Tuning a minibinder against a phage integrase SAM-like domain

The target, a phage integrase SAM-like domain-containing protein from Flavobacteriales: MHTLIPIFQHHNKQMKALVPQEYVPGTLERYETALKHTQEFMKHQYNIDDIPLEDINHAFIMDYDFYLRKERGL

The 73-residue starting binder: MSRRALKFFLLALYRLAVSVGNEEAIDAFKEAIKQTFDDDDDDDDDDDIEEMLAGLDPETRQKAREIIKEARK

Folding the sequences together gives this model.
């Protein structure tokens, strides 16, 4: 069963390893920030540290969007 | 600004769904990308979107680009 956090971390590590040829300044930092915000959101909203990919649905996405607007830019 | 984190999150999730071959997840994340990357009020333009895509492998980058292009028409 695949869960969000290890795979997001793997994505960011792969991007870091490709930095010299495909790296745009700041792009890796933005993915790392997204991972951090995702972890904070899940802990805040659901009191969990990780989530199965099968559980990520429309409601999860809408809750995250609202969280980002409320906590970061309202 | 705050939606940039969501956009990066969705692209990472889409790449994951593609890599594991989960068709249901692929469809769900395609829809989320369409809703998030459509004609929103953010200042994202084509150059900003290409910067977001640059963090993906070439095959996934092309697929995601097509999804975003369709959503923005």
């Amino acid at each position: 069963m695949h869960t969000l956090i290890p795979i997001f971390q793997h994505h960011n590590k792969q991007m870091k390893a490709l930095v010299p040829q495909e790296y745009v300044p700041g792009t890796l930092e933005r993915y790392e920030t997204a991972l951090k915000h995702t972890q904070e959101f899940m802990k805040h909203q659901y009191n969990i540290d990780d989530i199965p990919l099968e559980d990520i649905n429309h409601a999860f996405i809408m809750d995250y969007d609202f969280y980002l607007r409320k906590e970061r830019g309202l | 600004m705050s939606r940039r984190a969501l956009k990066f999150f969705l692209l990472a999730l889409y790449r994951l769904a593609v890599s594991v071959g989960n068709e249901e997840a692929i469809d769900a994340f395609k829809e989320a990308i369409k809703q998030t990357f459509d004609d929103d009020d953010d200042d994202d333009d084509d150059d900003d979107i290409e910067e977001m895509l640059a963090g993906l492998d070439p095959e996934t980058r092309q697929k995601a680009r097509e999804i975003i292009k369709e959503a923005r028409k």

The site is mostly helical. Target L4, I7, F8, Y31, A34, I61, Y64 and L68 supply hydrophobic surface, alongside polar H11, T27, R30, H37, D65 and R69. The binder initially engages it mainly through helix 1. Nothing here is tested at the bench: structures and binding effects all come from a model. Each mutant is compared with the reference, the best design up to that point.

1. L to R at position 11 makes predicted binding weaker. Binder L11 only grazes target Y31, yet with arginine the model cannot settle on a complex. So little contact hardly explains that, though the leucine may support the binder's own fold.

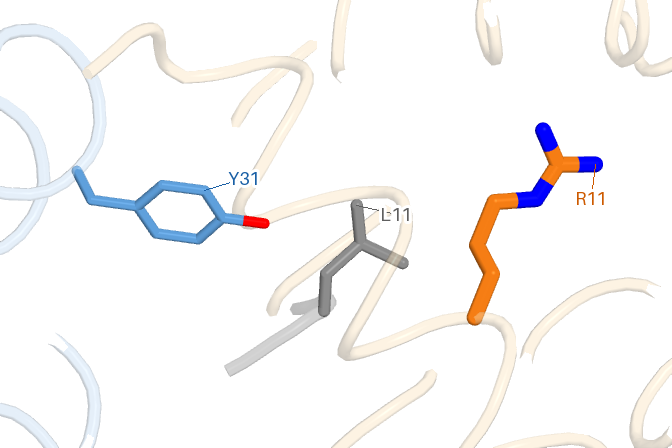
L to R at position 11, overlaid on the earlier pose near target Y31, with the old side chain gray, the new one orange and target residues blue. These views use one predicted model apiece and draw its polar contacts as dashes; some don't hold up in repeat predictions, and the text doesn't count them.

2. With A to V at position 12, the mutant comes out ahead in the prediction and becomes the reference. Valine keeps alanine's partners, target F8, H11 and Y31, and its two extra methyl groups probably fill the space between them better. Binder A25 and F29 also pick up target L53, while a few helix 1 contacts lapse.

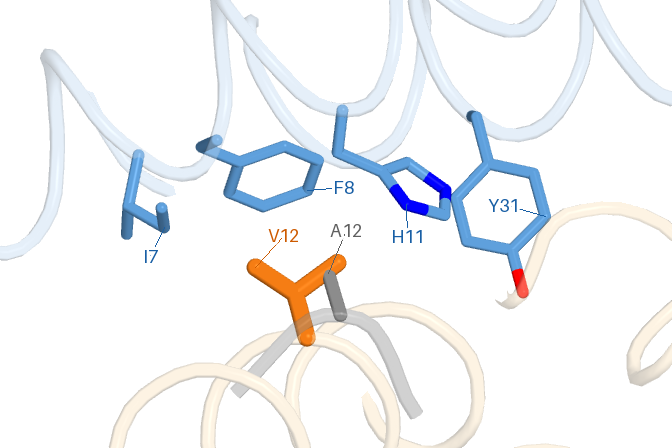
A to V at position 12, with target I7, F8, H11 and Y31.

3. V to K at position 12 is predicted to be strongly deleterious. No reliable complex emerges, plausibly because a long, charged side chain cannot fit among the target rings that surround the valine.

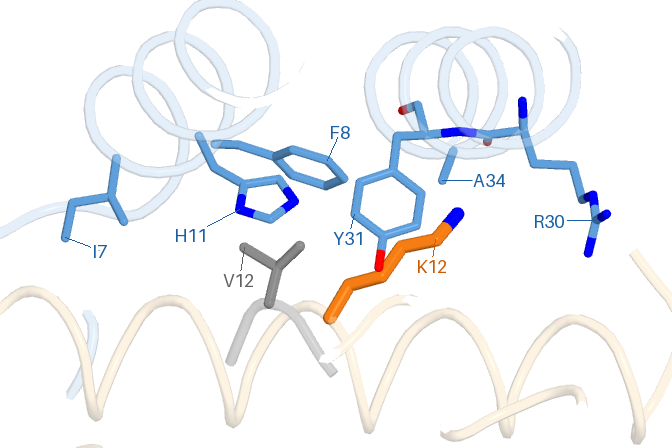
V to K at position 12, with target F8, H11, R30 and Y31.

4. Combining F to W at position 9 with V to A at position 20 leaves the binder far less likely to bind, by the model. Binder F9 lies against target L4, T38, F60 and Y64, and binder V20 against target H2. The placement becomes uncertain; tryptophan may be too bulky, but the shorter side chain at 20 could contribute.

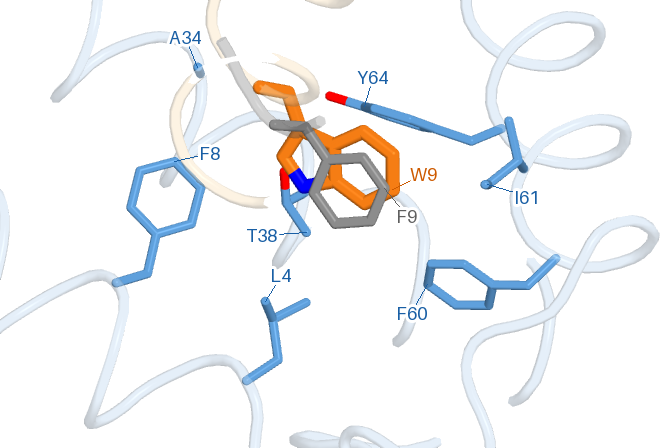
F to W at position 9, with target L4, T38, F60 and Y64.

5. F to W at position 9, now with Q to V at position 35, falls far behind in the prediction. Again there is no dependable pose. Binder Q35 merely brushes target H58, so suspicion falls on the tryptophan shared with the previous mutant.

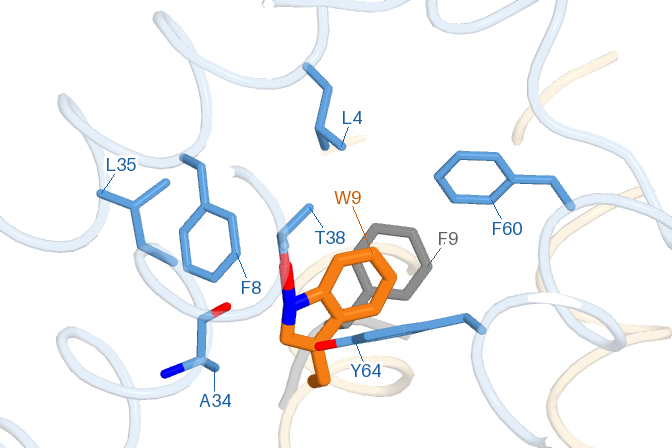
F to W at position 9, with target F8, T38, F60 and Y64.

6. Predicted binding is much weaker with V to S at position 12, S to R at position 19 and F to L at position 37. The model finds no convincing arrangement. Of the three original residues, only V12 holds the target consistently, and serine would offer its aromatic neighbors little nonpolar surface. The other two substitutions could still affect the fold.

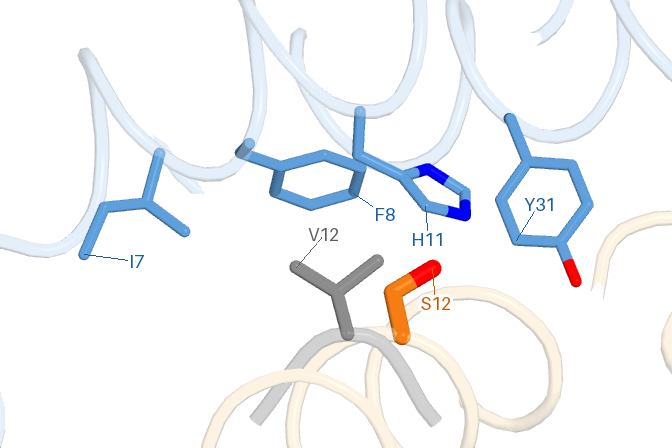
V to S at position 12, with target F8, H11 and Y31.

7. L to V at position 6 plus F to S at position 9 is predicted to be highly deleterious. Both shorten interface side chains, L6 beside target D65 and F9 beside target F60 and Y64, and the docking becomes unreliable. Lost packing is a likely cause, though the two effects cannot be separated.

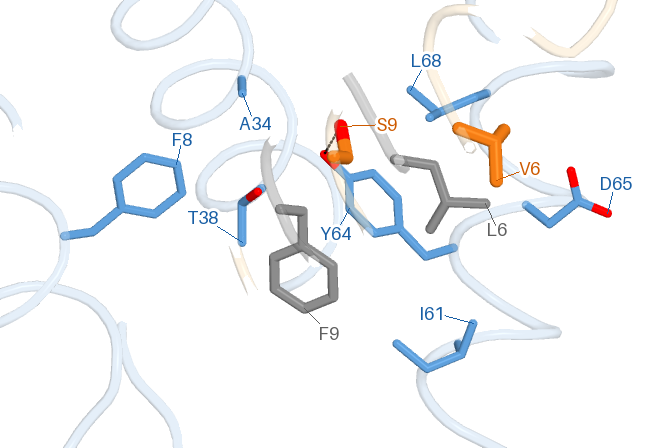
F to S at position 9 and L to V at position 6, with target T38, Y64 and D65.

8. M to S at position 1 with A to L at position 28 gives stronger predicted binding, and both carry forward. Binder position 1 loses only a glancing contact with target R72. Where A28 had no lasting partner, leucine reaches target N57 and H58, so extra interface from helix 2 is the likelier explanation.

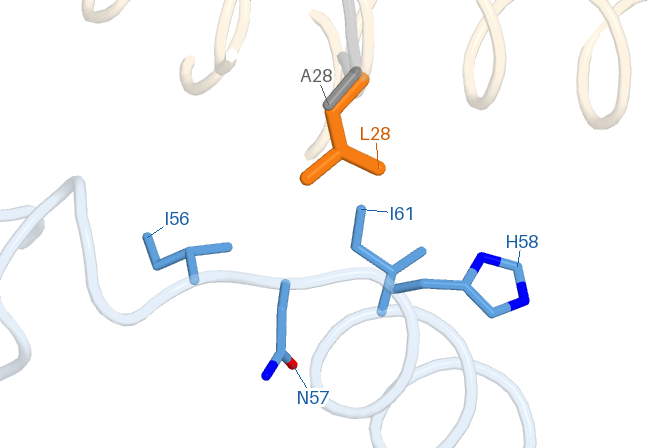
A to L at position 28, with target I56, N57, H58 and I61.

9. A mutant carrying R to K at position 4, L to K at position 6 and V to L at position 12 comes out far behind in the prediction. Binder K4 remains near the like charge of target R30. Binder K6 gains a salt bridge to target D65 but gives up target Y64, and binder L12 loses target Y31. The new ion pair apparently cannot make up for poorer packing.

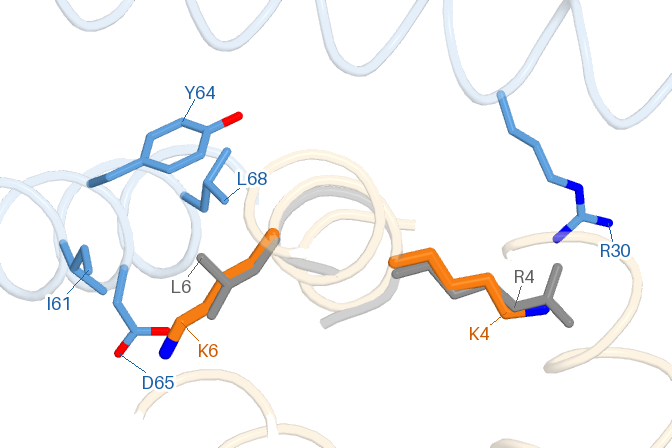
L to K at position 6 and R to K at position 4, with target R30, Y64 and D65.

10. Together, L to Y at position 13, N to D at position 22 and E to Q at position 51 weaken predicted binding. Binder Y13 trades target I56 for L4, I7 and L53, and hydrogen bonds to the L4 backbone. Binder Q51 adds a hydrogen bond to target R30 but leaves target V24. Binder positions 22, 25 and 29 all let go of target L53, which may outweigh the gains.

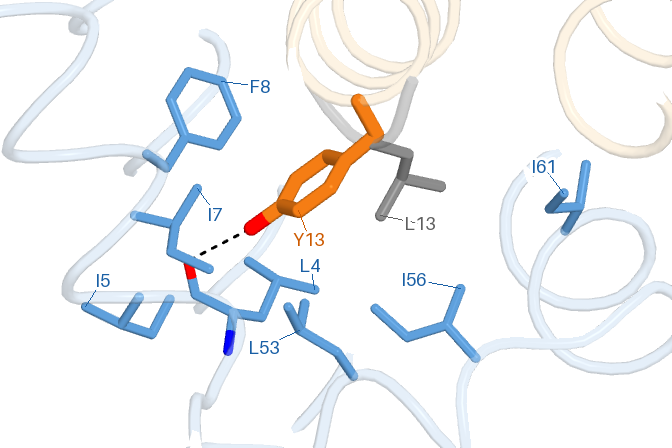
L to Y at position 13, with target L4, I7, L53 and I56.

11. F to G at position 9 makes the binder much less likely to bind, by the model. The ring's contacts with target T38, F60 and Y64 vanish, leaving a faint touch on target F8. Glycine supplies no replacement interaction and probably destabilizes the helix too.

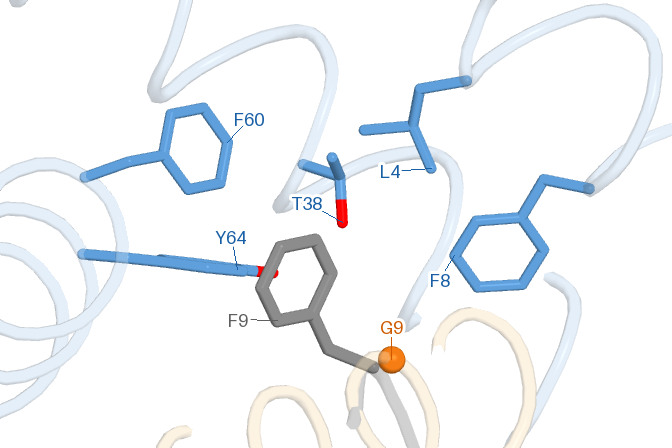
F to G at position 9, with target F8, T38, F60 and Y64.

12. L to A at position 13 with L to P at position 28 is predicted to be roughly neutral, so the reference stays. Binder position 13 loses target I56, and position 28 loses target N57 and H58. New helix 1 contacts with target A34 and H37 may compensate. Either way, neither leucine looks indispensable.

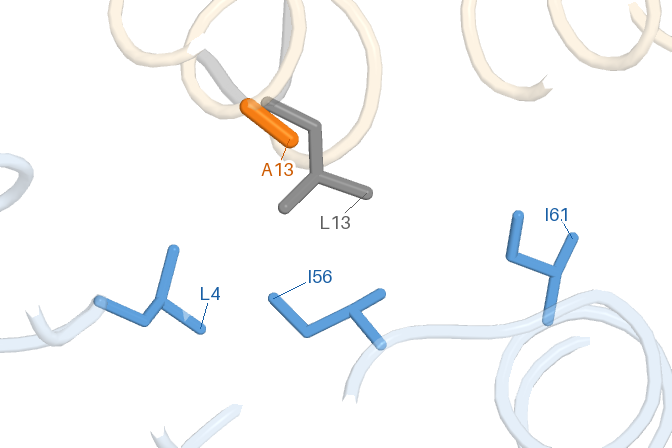
L to A at position 13, with target L4, I56 and I61.

13. Predicted binding drops sharply with A to K at position 17 and L to D at position 56. The original residues only skim target L53 and H11, respectively, yet no trustworthy complex remains. The contacts say little here; charges replacing nonpolar residues may disturb the binder itself.

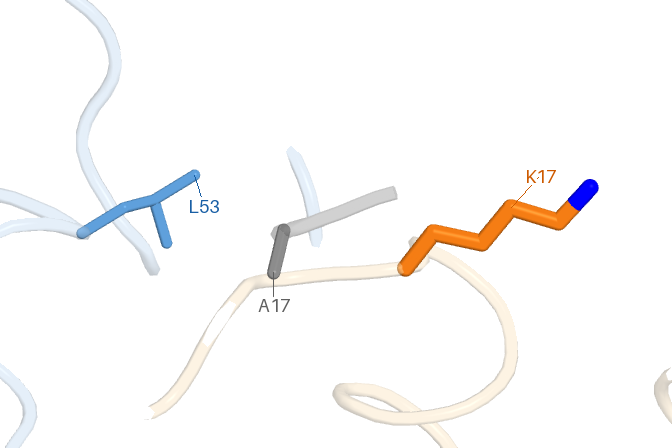
A to K at position 17, with target L53.

14. F to W at position 9 and V to A at position 20, retried on the current reference, again land far behind in the prediction. The pose is unresolved, so the substitutions at 1 and 28 do not rescue this pair.

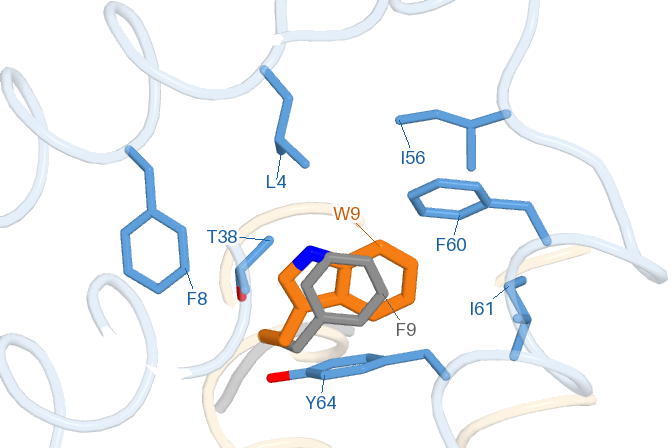
F to W at position 9, with target T38, F60, I61 and Y64.

15. The pairing of L to Y at position 11 and G to A at position 55 is predicted to be deleterious. Tyrosine has no more hold on target Y31 than leucine does. Binder A55 settles against target M15, but binder E51 loses its hydrogen bond to target T27. One possibility is that the loop needs glycine's flexibility.

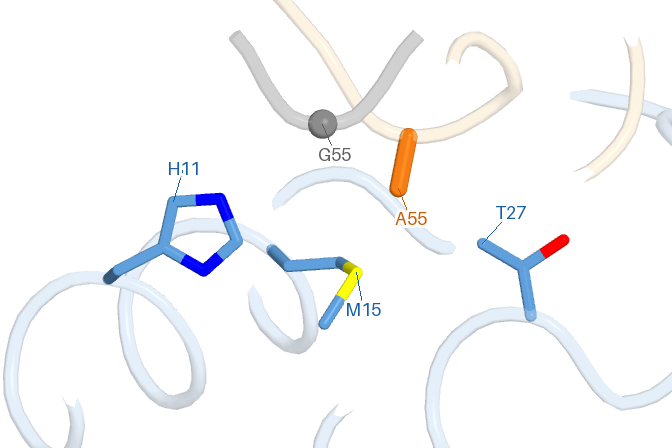
G to A at position 55, with target H11, M15 and T27.

16. F to D at position 9 with E to P at position 51 is predicted to be beneficial, making this mutant the reference. The binder shifts its pose. Its D9 leaves target T38 and F60, sits against A34 and Y64, and hydrogen bonds to H37 and Y64. Binder P51 drops glutamate's contacts with target V24 and T27. Aspartate may succeed by replacing ring packing with polar bonds that glycine cannot make and serine may be too short for, although its effect is not isolated.

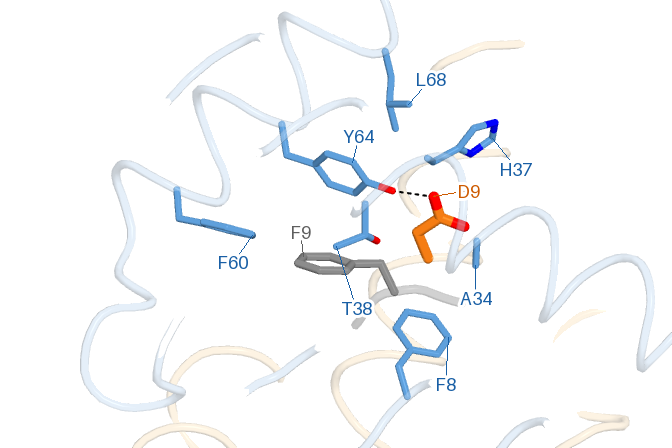
F to D at position 9, with target A34, H37, F60 and Y64.

17. With F to Q at position 8, E to R at position 24 and P to E at position 51, the design is more likely to bind, by the model, and all three are kept. Binder Q8 retains target R30 and releases target Y31, which binder R15 now contacts. Binder R24 donates hydrogen bonds to the backbone of target L53 and I56, where glutamate had no stable contact. That is a plausible source of the gain. The restored binder E51 has no persistent partner, and its return suggests D9 does not need the proline.

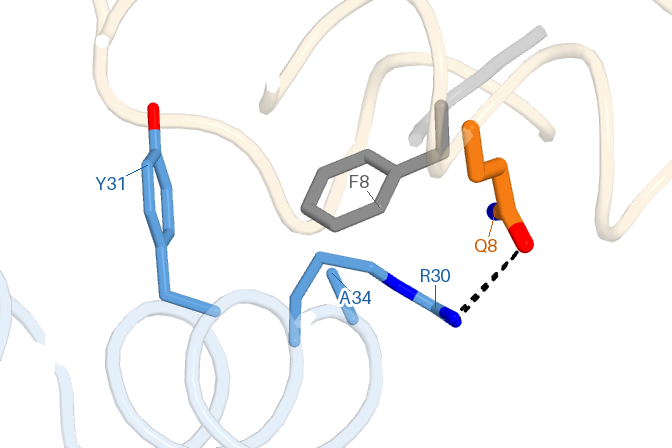
F to Q at position 8, with target R30, Y31 and A34.

That last mutant is the best overall, far ahead of the start in predicted binding and with a confidently modelled interface: SSRRALKQDLLVLYRLAVSVGNERAIDLFKEAIKQTFDDDDDDDDDDDIEEMLAGLDPETRQKAREIIKEARK

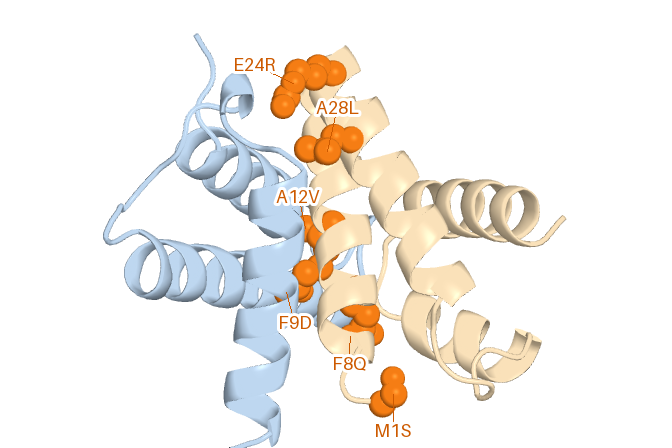
The final complex, with the target pale blue, the binder pale orange and side chains that differ from the start as orange spheres.

The predictions favor a compact hydrophobic residue at binder position 12, against target F8 and Y31. Valine has the clearest support, while lysine fares badly, as do mutants containing serine or leucine. Position 9 needs a real interaction near target Y64, either phenylalanine's packing or, in the shifted pose, aspartate's hydrogen bonds to target H37 and Y64. Avoid glycine there, and probably serine and tryptophan.

Around that core, the best model has binder R3 paired with target D65, binder L6 against target L68, and binder R24 bonded to the backbone of target L53 and I56. Nonpolar binder L28, F29 and A32 cover target I61, while binder D57 and T60 hydrogen bond to target Y31. The predictions also favor leaving lightly contacting nonpolar positions such as binder 11 and 17 uncharged, and keeping existing packing over trading it for a salt bridge.